The target is an N-acetyltransferase from Alphaproteobacteria: MAALNGSLPLLGGLTVRFPRPSDEDFLMGLFMDARPWLAKAHHDRDFIRTLYEQQYSARRMGQESRYPEHLDFVVEKTGQPVGRIVMDLGRYDWRVSEVEIHRLARGKGIGTDLLRSFQGTAAQMRMPITLSVAEVETRVHWFYHRLGFDLLAKTSPSLELIWLPPGHPGIQHLPPQILPLQMQQGGAS

The starting minibinder is: MKTEKELGADLLKAFLRAMRDAAADNDDSEIIRRRVNAAIRLIDDAVADEDGGLEGVYKFRGGKR

A model of the two together, with the target as the first chain:
């Protein structure tokens, strides 16, 4: 049995915990790596740093406005921060609003292990998981499709995806288009 | 006798409480406590609601059937 030590153990040797003040440089690094265009907005390095800090604060405020009860987790592997996941554990679904994996940790199955870990817990709770992806990020669409997510709605420039736990009664209520598409893709799932 | 859903909820809540308690000395410990306590309440609501998962599916489908 896992010890109750302030971290939640996951698949693949991953754990999640709440952020500490010492994580701030790591988390800012994840934010900046995802937004390289902001570094090209101005010549002055001090101005660029202020711009990143302002944008980082704005994202935090926006998350708090949309999901005031969100849980913000640092993802670790072998004691090292490797990513971040933000979840809202709602009454009707678990919403994943952010998944960020450090550039040097990508390509090692961490995203798969992370999502499958929460899918296992959600399955016990019979809880759907939802998220939004950019319509243009087709690589990301295949990643979530391989994990069993299906298209719920198209709200350009975004797609809303949903994963239903195995045996969830909601599968009977999905539109026929979603269900036949999933069946048509049988070998790709 | 607890259901599988109730047992899963109990385990998740136990981890959330342990994570909250481990963060008690953080500058943002009050925010963490509020969010964990809210998440625990929502987990309890989800356990009590036998049709909650179906309601979530309808909510995301846009109402056409």
């Amino acid at each position: 049995m896992a010890a109750l030590n302030g971290s939640l153990p996951l698949l693949g040797g991953l754990t999640v915990r709440f952020p500490r003040p010492s994580d701030e440089d790591f988390l800012m690094g994840l934010f900046m790596d995802a937004r390289p265009w902001l570094a090209k907005a101005h010549h002055d390095r001090d101005f660029i740093r202020t711009l990143y800090e302002q944008q980082y604060s704005a994202r935090r405020m926006g998350q708090e406005s949309r999901y005031p009860e969100h849980l913000d987790f640092v993802v670790e592997k072998t004691g090292q921060p490797v990513g971040r996941i933000v979840m809202d554990l709602g009454r009707y679904d678990w919403r994943v609003s952010e998944v960020e994996i450090h550039r040097l940790a990508r390509g090692k199955g961490i995203g798969t292990d992370l999502l499958r870990s929460f899918q296992g817990t959600a399955a016990q709770m019979r809880m759907p998981i939802t998220l939004s992806v950019a319509e243009v990020e087709t690589r990301v669409h295949w990643f979530y499709h391989r994990l069993g997510f299906d298209l719920l709605a198209k709200t350009s420039p975004s797609l809303e995806l949903i994963w239903l736990p195995p045996g969830h009664p909601g599968i009977q209520h999905l539109p026929p288009q979603i269900l036949p598409l999933q069946m048509q893709q049988g070998g790709a799932s | 006798m607890k259901t599988e859903k109730e047992l899963g909820a109990d385990l998740l809540k136990a981890f959330l409480r342990a994570m909250r308690d481990a963060a008690a000395d953080n500058d943002d410990s009050e925010i963490i406590r509020r969010r964990v306590n809210a998440a625990i309440r929502l987990i309890d609501d989800a356990v009590a609601d036998e049709d909650g998962g179906l309601e979530g599916v309808y909510k995301f489908r846009g109402g056409k059937r």

Every structure and outcome here comes from computational prediction, and none is measured.

## Variant 1: R35V and E50W

Binder Arg35 forms a salt bridge with target Glu64 and hydrogen bonds to His70 and the Pro68 backbone. Binder Glu50 only grazes target Arg126. With R35V and E50W, the predicted hold on the target loosens sharply.

No reliable pose emerges. Losing arginine's polar network is the likely cause, though the substitutions aren't tested separately. The starting design remains our reference, the best so far.

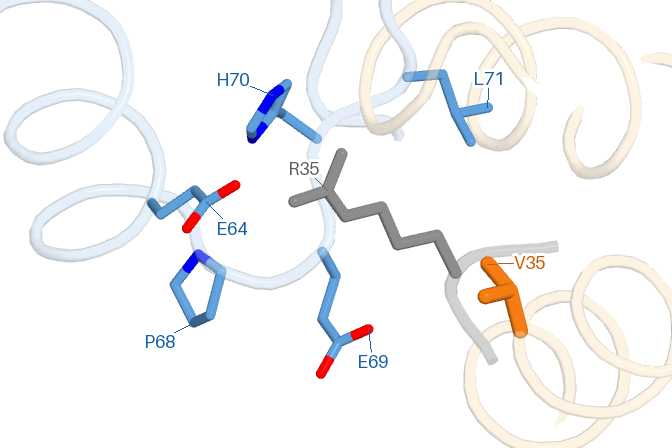
R35V, overlaid on the earlier pose, with the old side chain gray, the new one orange, and target Glu64, Pro68, Glu69 and His70 blue. Dashes in these pictures mark polar contacts in a single prediction; the description keeps to bonds found in a majority of the models.

## Variant 2: A9G

Ala9, in the binder's first helix, rests against target Met125. I'd flag A9G as probably indistinguishable from the reference in predicted binding.

Glycine hardly reaches Met125, and binder Ile43 loses its contact there too, so this packing seems dispensable. We keep alanine.

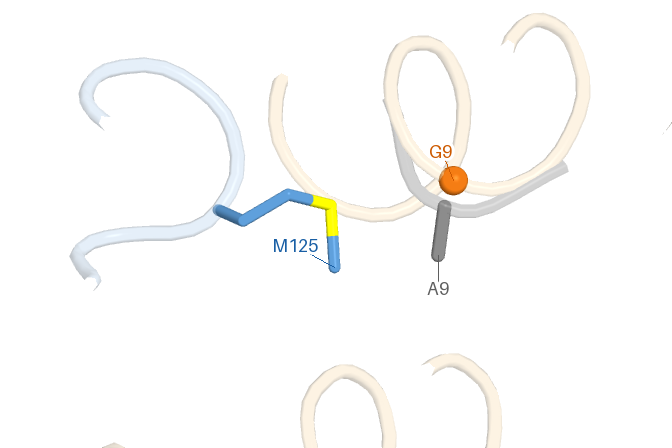
A9G beside target Met125.

## Variant 3: A9W and A14F

Consider A9W with A14F, replacing the alanine against target Met125 and another that brushes target Leu4. Relative to the reference, predicted affinity is greatly lowered.

The binder can't be placed with confidence. Tryptophan may be too bulky beside Met125, where alanine and glycine both fit, but the phenylalanine could share the blame.

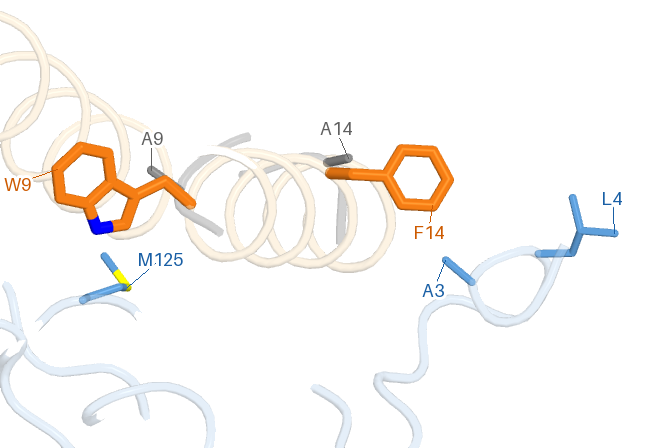
A9W and A14F with target Ala3, Leu4 and Met125.

## Variant 4: R61E

Arg61, in the binder's third helix, has no lasting target contact in this reference. Predicted binding with R61E holds.

Glutamate finds no partner either, which may be why reversing the charge matters little. Binder Arg65 settles against target Arg95 despite their like charges. We keep Arg61.

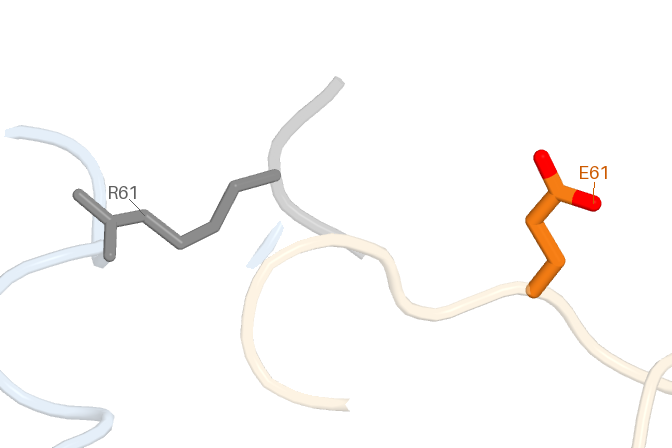
R61E, with the old binder overlaid on the new pose and no target residue near enough to draw.

## Variant 5: L42F

Leu42, in the binder's second helix, lies against target Gly90. If I had to sum up the prediction for L42F in a word, it'd be neutral.

The ring reaches target Arg91 as well, but extra hydrophobic bulk apparently buys nothing here. The reference stands.

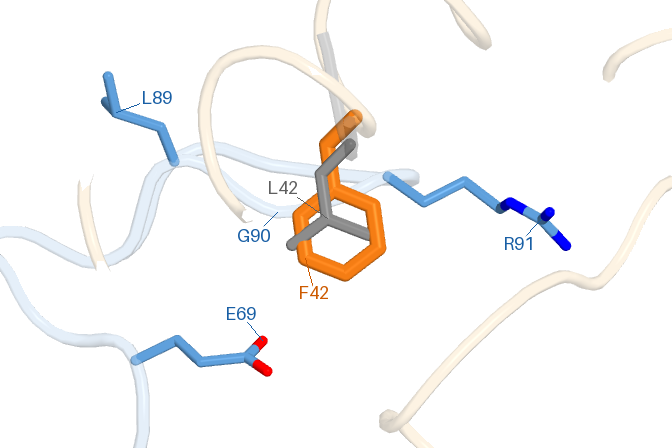
L42F near target Gly90 and Arg91.

## Variant 6: F15Q and L42N

Binder Phe15, in the first helix, touches target Ala2, Leu4, Leu8 and Pro9, while binder Leu42 meets Gly90. With F15Q and L42N, the modelled hold tightens, and this becomes the reference.

Gln15 retains only Leu8. Asn42 lies against target Gly90 and Arg91 and hydrogen bonds to the Leu89 backbone. Satisfying that backbone may outweigh the salt bridges lost by binder Arg34 and Asp49, though neither substitution can be credited alone.

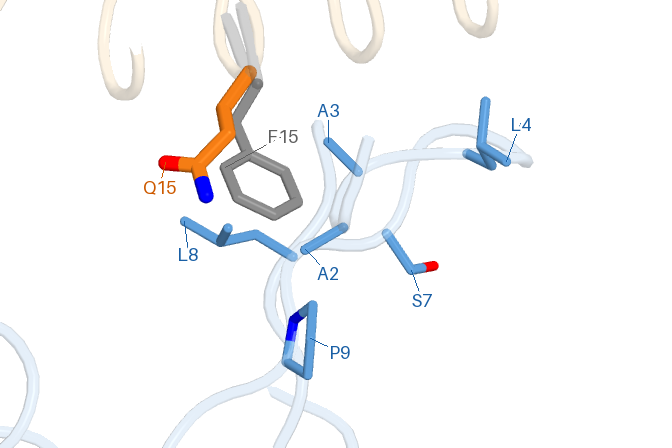
F15Q among target Ala2, Leu4, Leu8 and Pro9.

## Variant 7: G56F

Gly56, in the binder's third helix, skims target Tyr92. The prediction flags G56F as probably no different from the reference.

Phenylalanine reaches target Pro128 and Ile162, while binder Met19 leaves target Gly6. The contacts don't explain why the added packing brings no gain. Glycine stays.

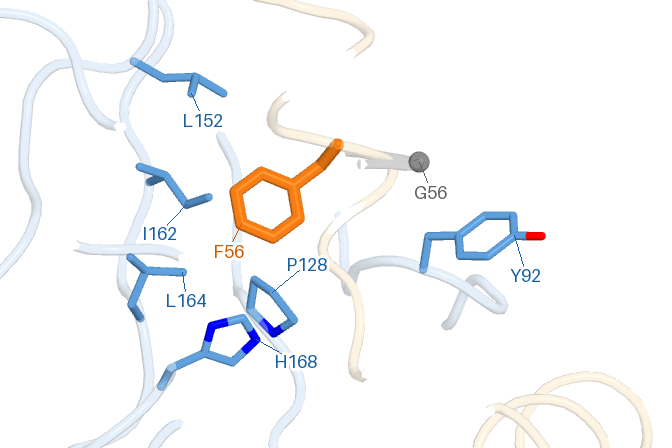
G56F with target Tyr92, Pro128 and Ile162.

## Variant 8: L12H

Consider L12H, where the binder's first helix presses leucine against target Trp94 and Thr121. Computed affinity falls far below that of the reference.

Histidine touches the same residues, but the pose shifts. A flat, polar ring probably suits this largely hydrophobic spot poorly, so having the same neighbours doesn't guarantee the same fit.

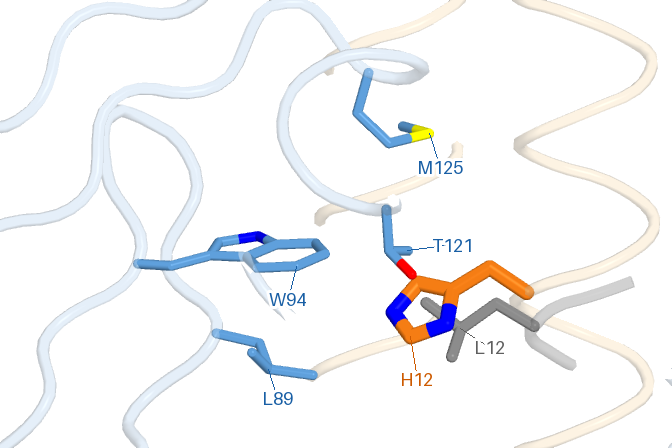
L12H beside target Trp94 and Thr121.

## Variant 9: M19L

Met19, in the binder's first helix, contacts target Gly6, Arg17, Phe18 and Phe73. Binding with M19L is expected to hold.

Leucine keeps Gly6 and Phe18 and trades the others for target Ser7 and Leu8. A similarly sized hydrophobic side chain seems an adequate stand-in, but methionine remains in the reference.

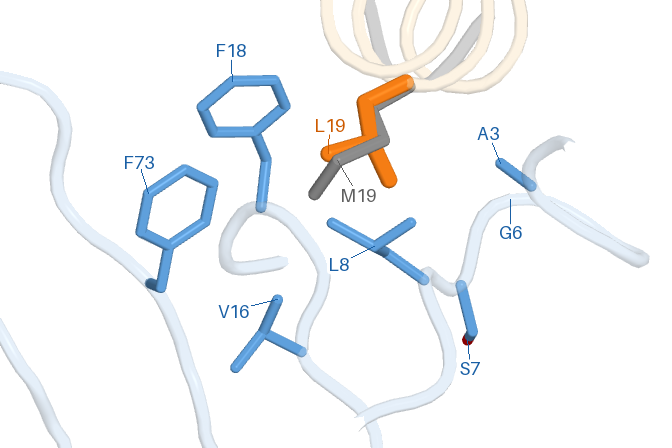
M19L among target Gly6, Leu8, Phe18 and Phe73.

## Variant 10: D27F and N42Q

Binder Asp27, in a loop, grazes target Pro21, and binder Asn42 bonds to the target's Leu89 backbone. In a word, the prediction for D27F with N42Q is neutral.

Phe27 settles on Pro21, while Gln42 bonds to the backbone of target Arg91 instead. Either amide may serve along this stretch, although opposing effects could be cancelling. Neither substitution is kept.

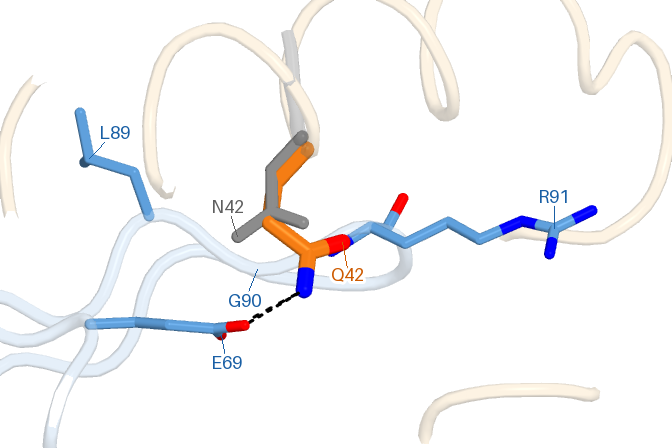
N42Q alongside target Leu89, Gly90 and Arg91.

## Variant 11: G8A and F60K

Binder Gly8, in the first helix, scarcely reaches target Gln124, and binder Phe60, in the third, now has no stable partner. With G8A and F60K, the predicted hold tightens, and both carry forward.

Ala8 sits against Gln124, while Lys60 stays unengaged. Binder Leu54 and Arg65 also pick up target Leu164 and Pro175, respectively. Alanine may fill a gap and steady the helix, and lysine may suit an exposed site, but we can't separate their effects.

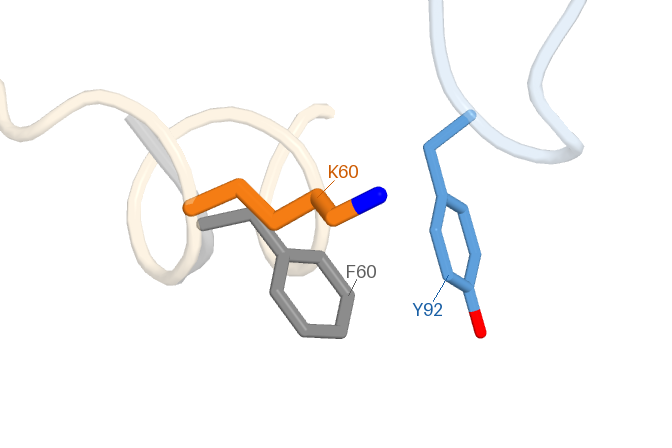
F60K near target Tyr92.

## Variant 12: E4H and N26W

Binder Glu4, in the first helix, brushes target Gln124, and binder Asn26, in a loop, hydrogen bonds to the target's Pro19 backbone. I'd flag E4H with N26W as probably level with the reference in modelled binding.

His4 remains peripheral. Trp26 exchanges the hydrogen bond for packing against target Phe18 and Arg20, plausibly an even trade. The reference is unchanged.

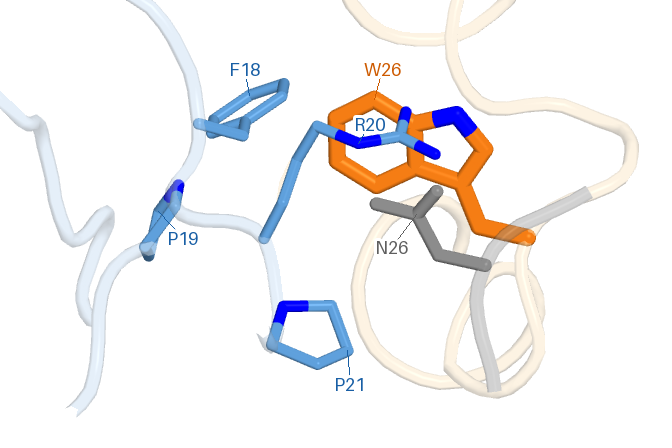
N26W with target Phe18, Pro19 and Arg20.

## Variant 13: G63I

Consider G63I in the binder's tail, where glycine only skims target Leu152 and Ala153. Predicted affinity is raised, giving us a new reference.

Isoleucine lies against both residues and target Glu160, and covering this strand surface probably supplies the gain. Contacts also rearrange elsewhere: binder Asn42 hydrogen bonds to target Glu69, and binder Asp49 regains its salt bridge to target Arg91.

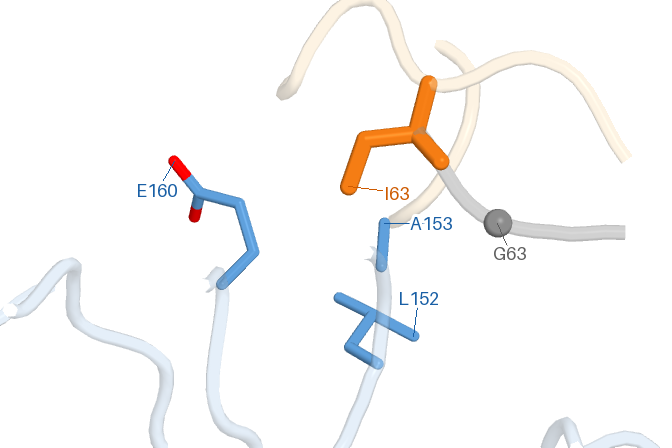
G63I by target Leu152, Ala153 and Glu160, with the old binder overlaid on the new pose.

## Variant 14: A39V and R61W

Binder Ala39, in the second helix, touches target Leu89. Binder Arg61 now forms a salt bridge with target Asp93, beside Arg95. Predicted binding with A39V and R61W worsens.

Val39 adds target Leu71, but binder Leu16 loses Leu89. Trp61 gives up the salt bridge, which binder Lys60 takes over. Crowding by valine or the loss of arginine could be responsible; the neutral R61E was tested before that bridge existed, so it can't settle the question.

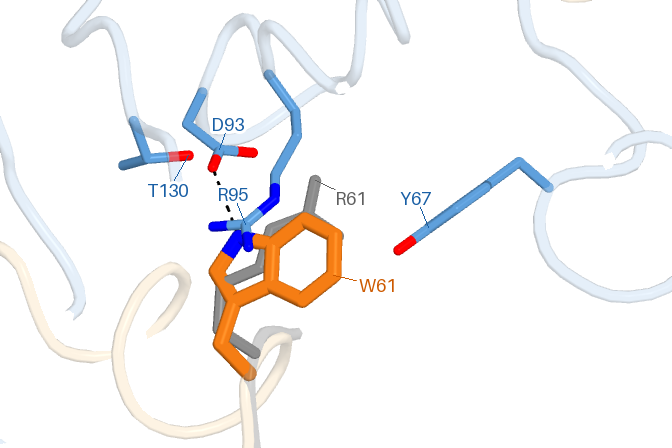
R61W near target Asp93 and Arg95.

## Variant 15: M19A and Y58A

Binder Met19 now nestles among target Leu8, Val16, Arg17, Phe18 and Phe73. Binder Tyr58, in the third helix, touches target Leu152 and hydrogen bonds to the His173 backbone. My one word for the prediction on M19A with Y58A would be worse.

Ala19 reaches only target Gly6 and Phe18, and Ala58 makes no lasting contact. Lost packing is the likely cost, though how it divides is unknown.

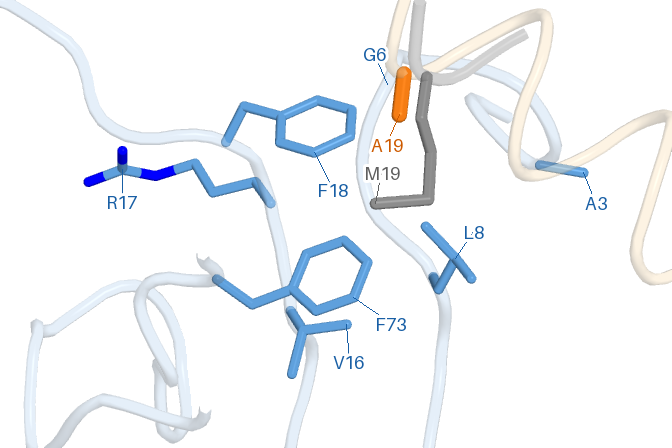
M19A among target Leu8, Val16, Phe18 and Phe73.

## Variant 16: L54G

Leu54, in a binder loop, leans on target Ile162 and Gly170. With L54G, the computed hold is essentially unchanged.

Glycine merely brushes target His168, Pro169 and Gly170. New contacts may compensate, including binder Asp51 against target Tyr92 and a backbone hydrogen bond from binder Asp49 to target Arg91. We keep leucine.

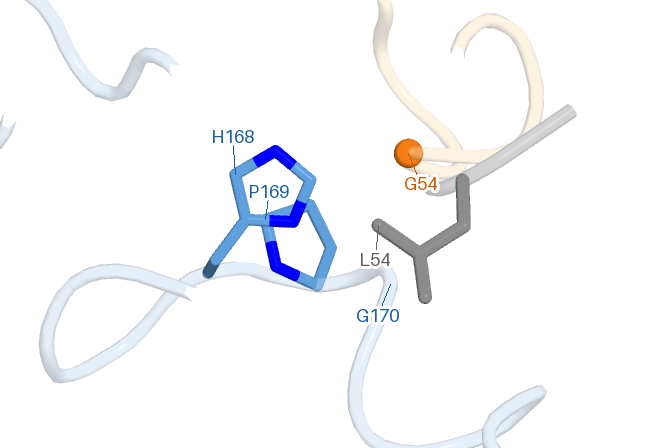
L54G near target His168, Pro169 and Gly170, with the old binder overlaid on the new pose.

## What the predictions favor

The best design is variant 13, carrying G8A, F15Q, L42N, F60K and G63I, and it is predicted to bind far better than the start.

Its sequence is: MKTEKELAADLLKAQLRAMRDAAADNDDSEIIRRRVNAAIRNIDDAVADEDGGLEGVYKKRGIKR

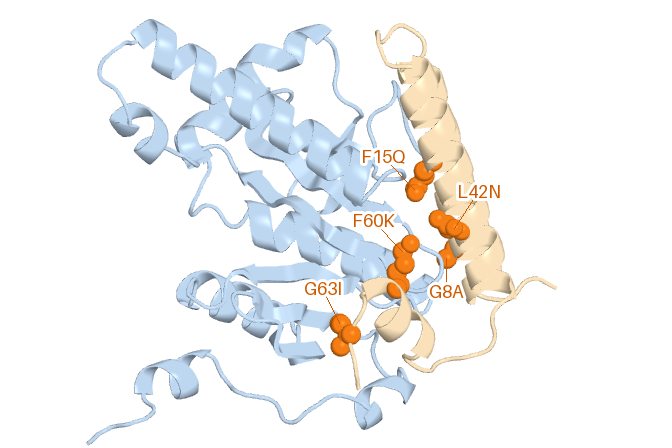
The final complex, with the target pale blue, the binder pale orange and side chains that differ from the start as orange spheres.

The predictions favor hydrophobic side chains at key binder positions: leucine at 12 against target Trp94, methionine or leucine at 19 beside target Phe18, and isoleucine at 63 on target Leu152 and Ala153.

Less certainly, because the evidence comes from paired substitutions, they favor binder Arg35 facing target Glu64 and His70, an amide at 42 for the target backbone around Gly90, and Tyr58 by target His173. Binder Ala8, Gln15 and Lys60 also belong to favorable pairs.

They argue against histidine at binder position 12, and against the pairs that strip away Arg35, trim Met19 and Tyr58, enlarge Ala9 and Ala14, or combine Val39 with Trp61. Adding aromatic rings simply to touch more of this target brings no predicted gain in these variants.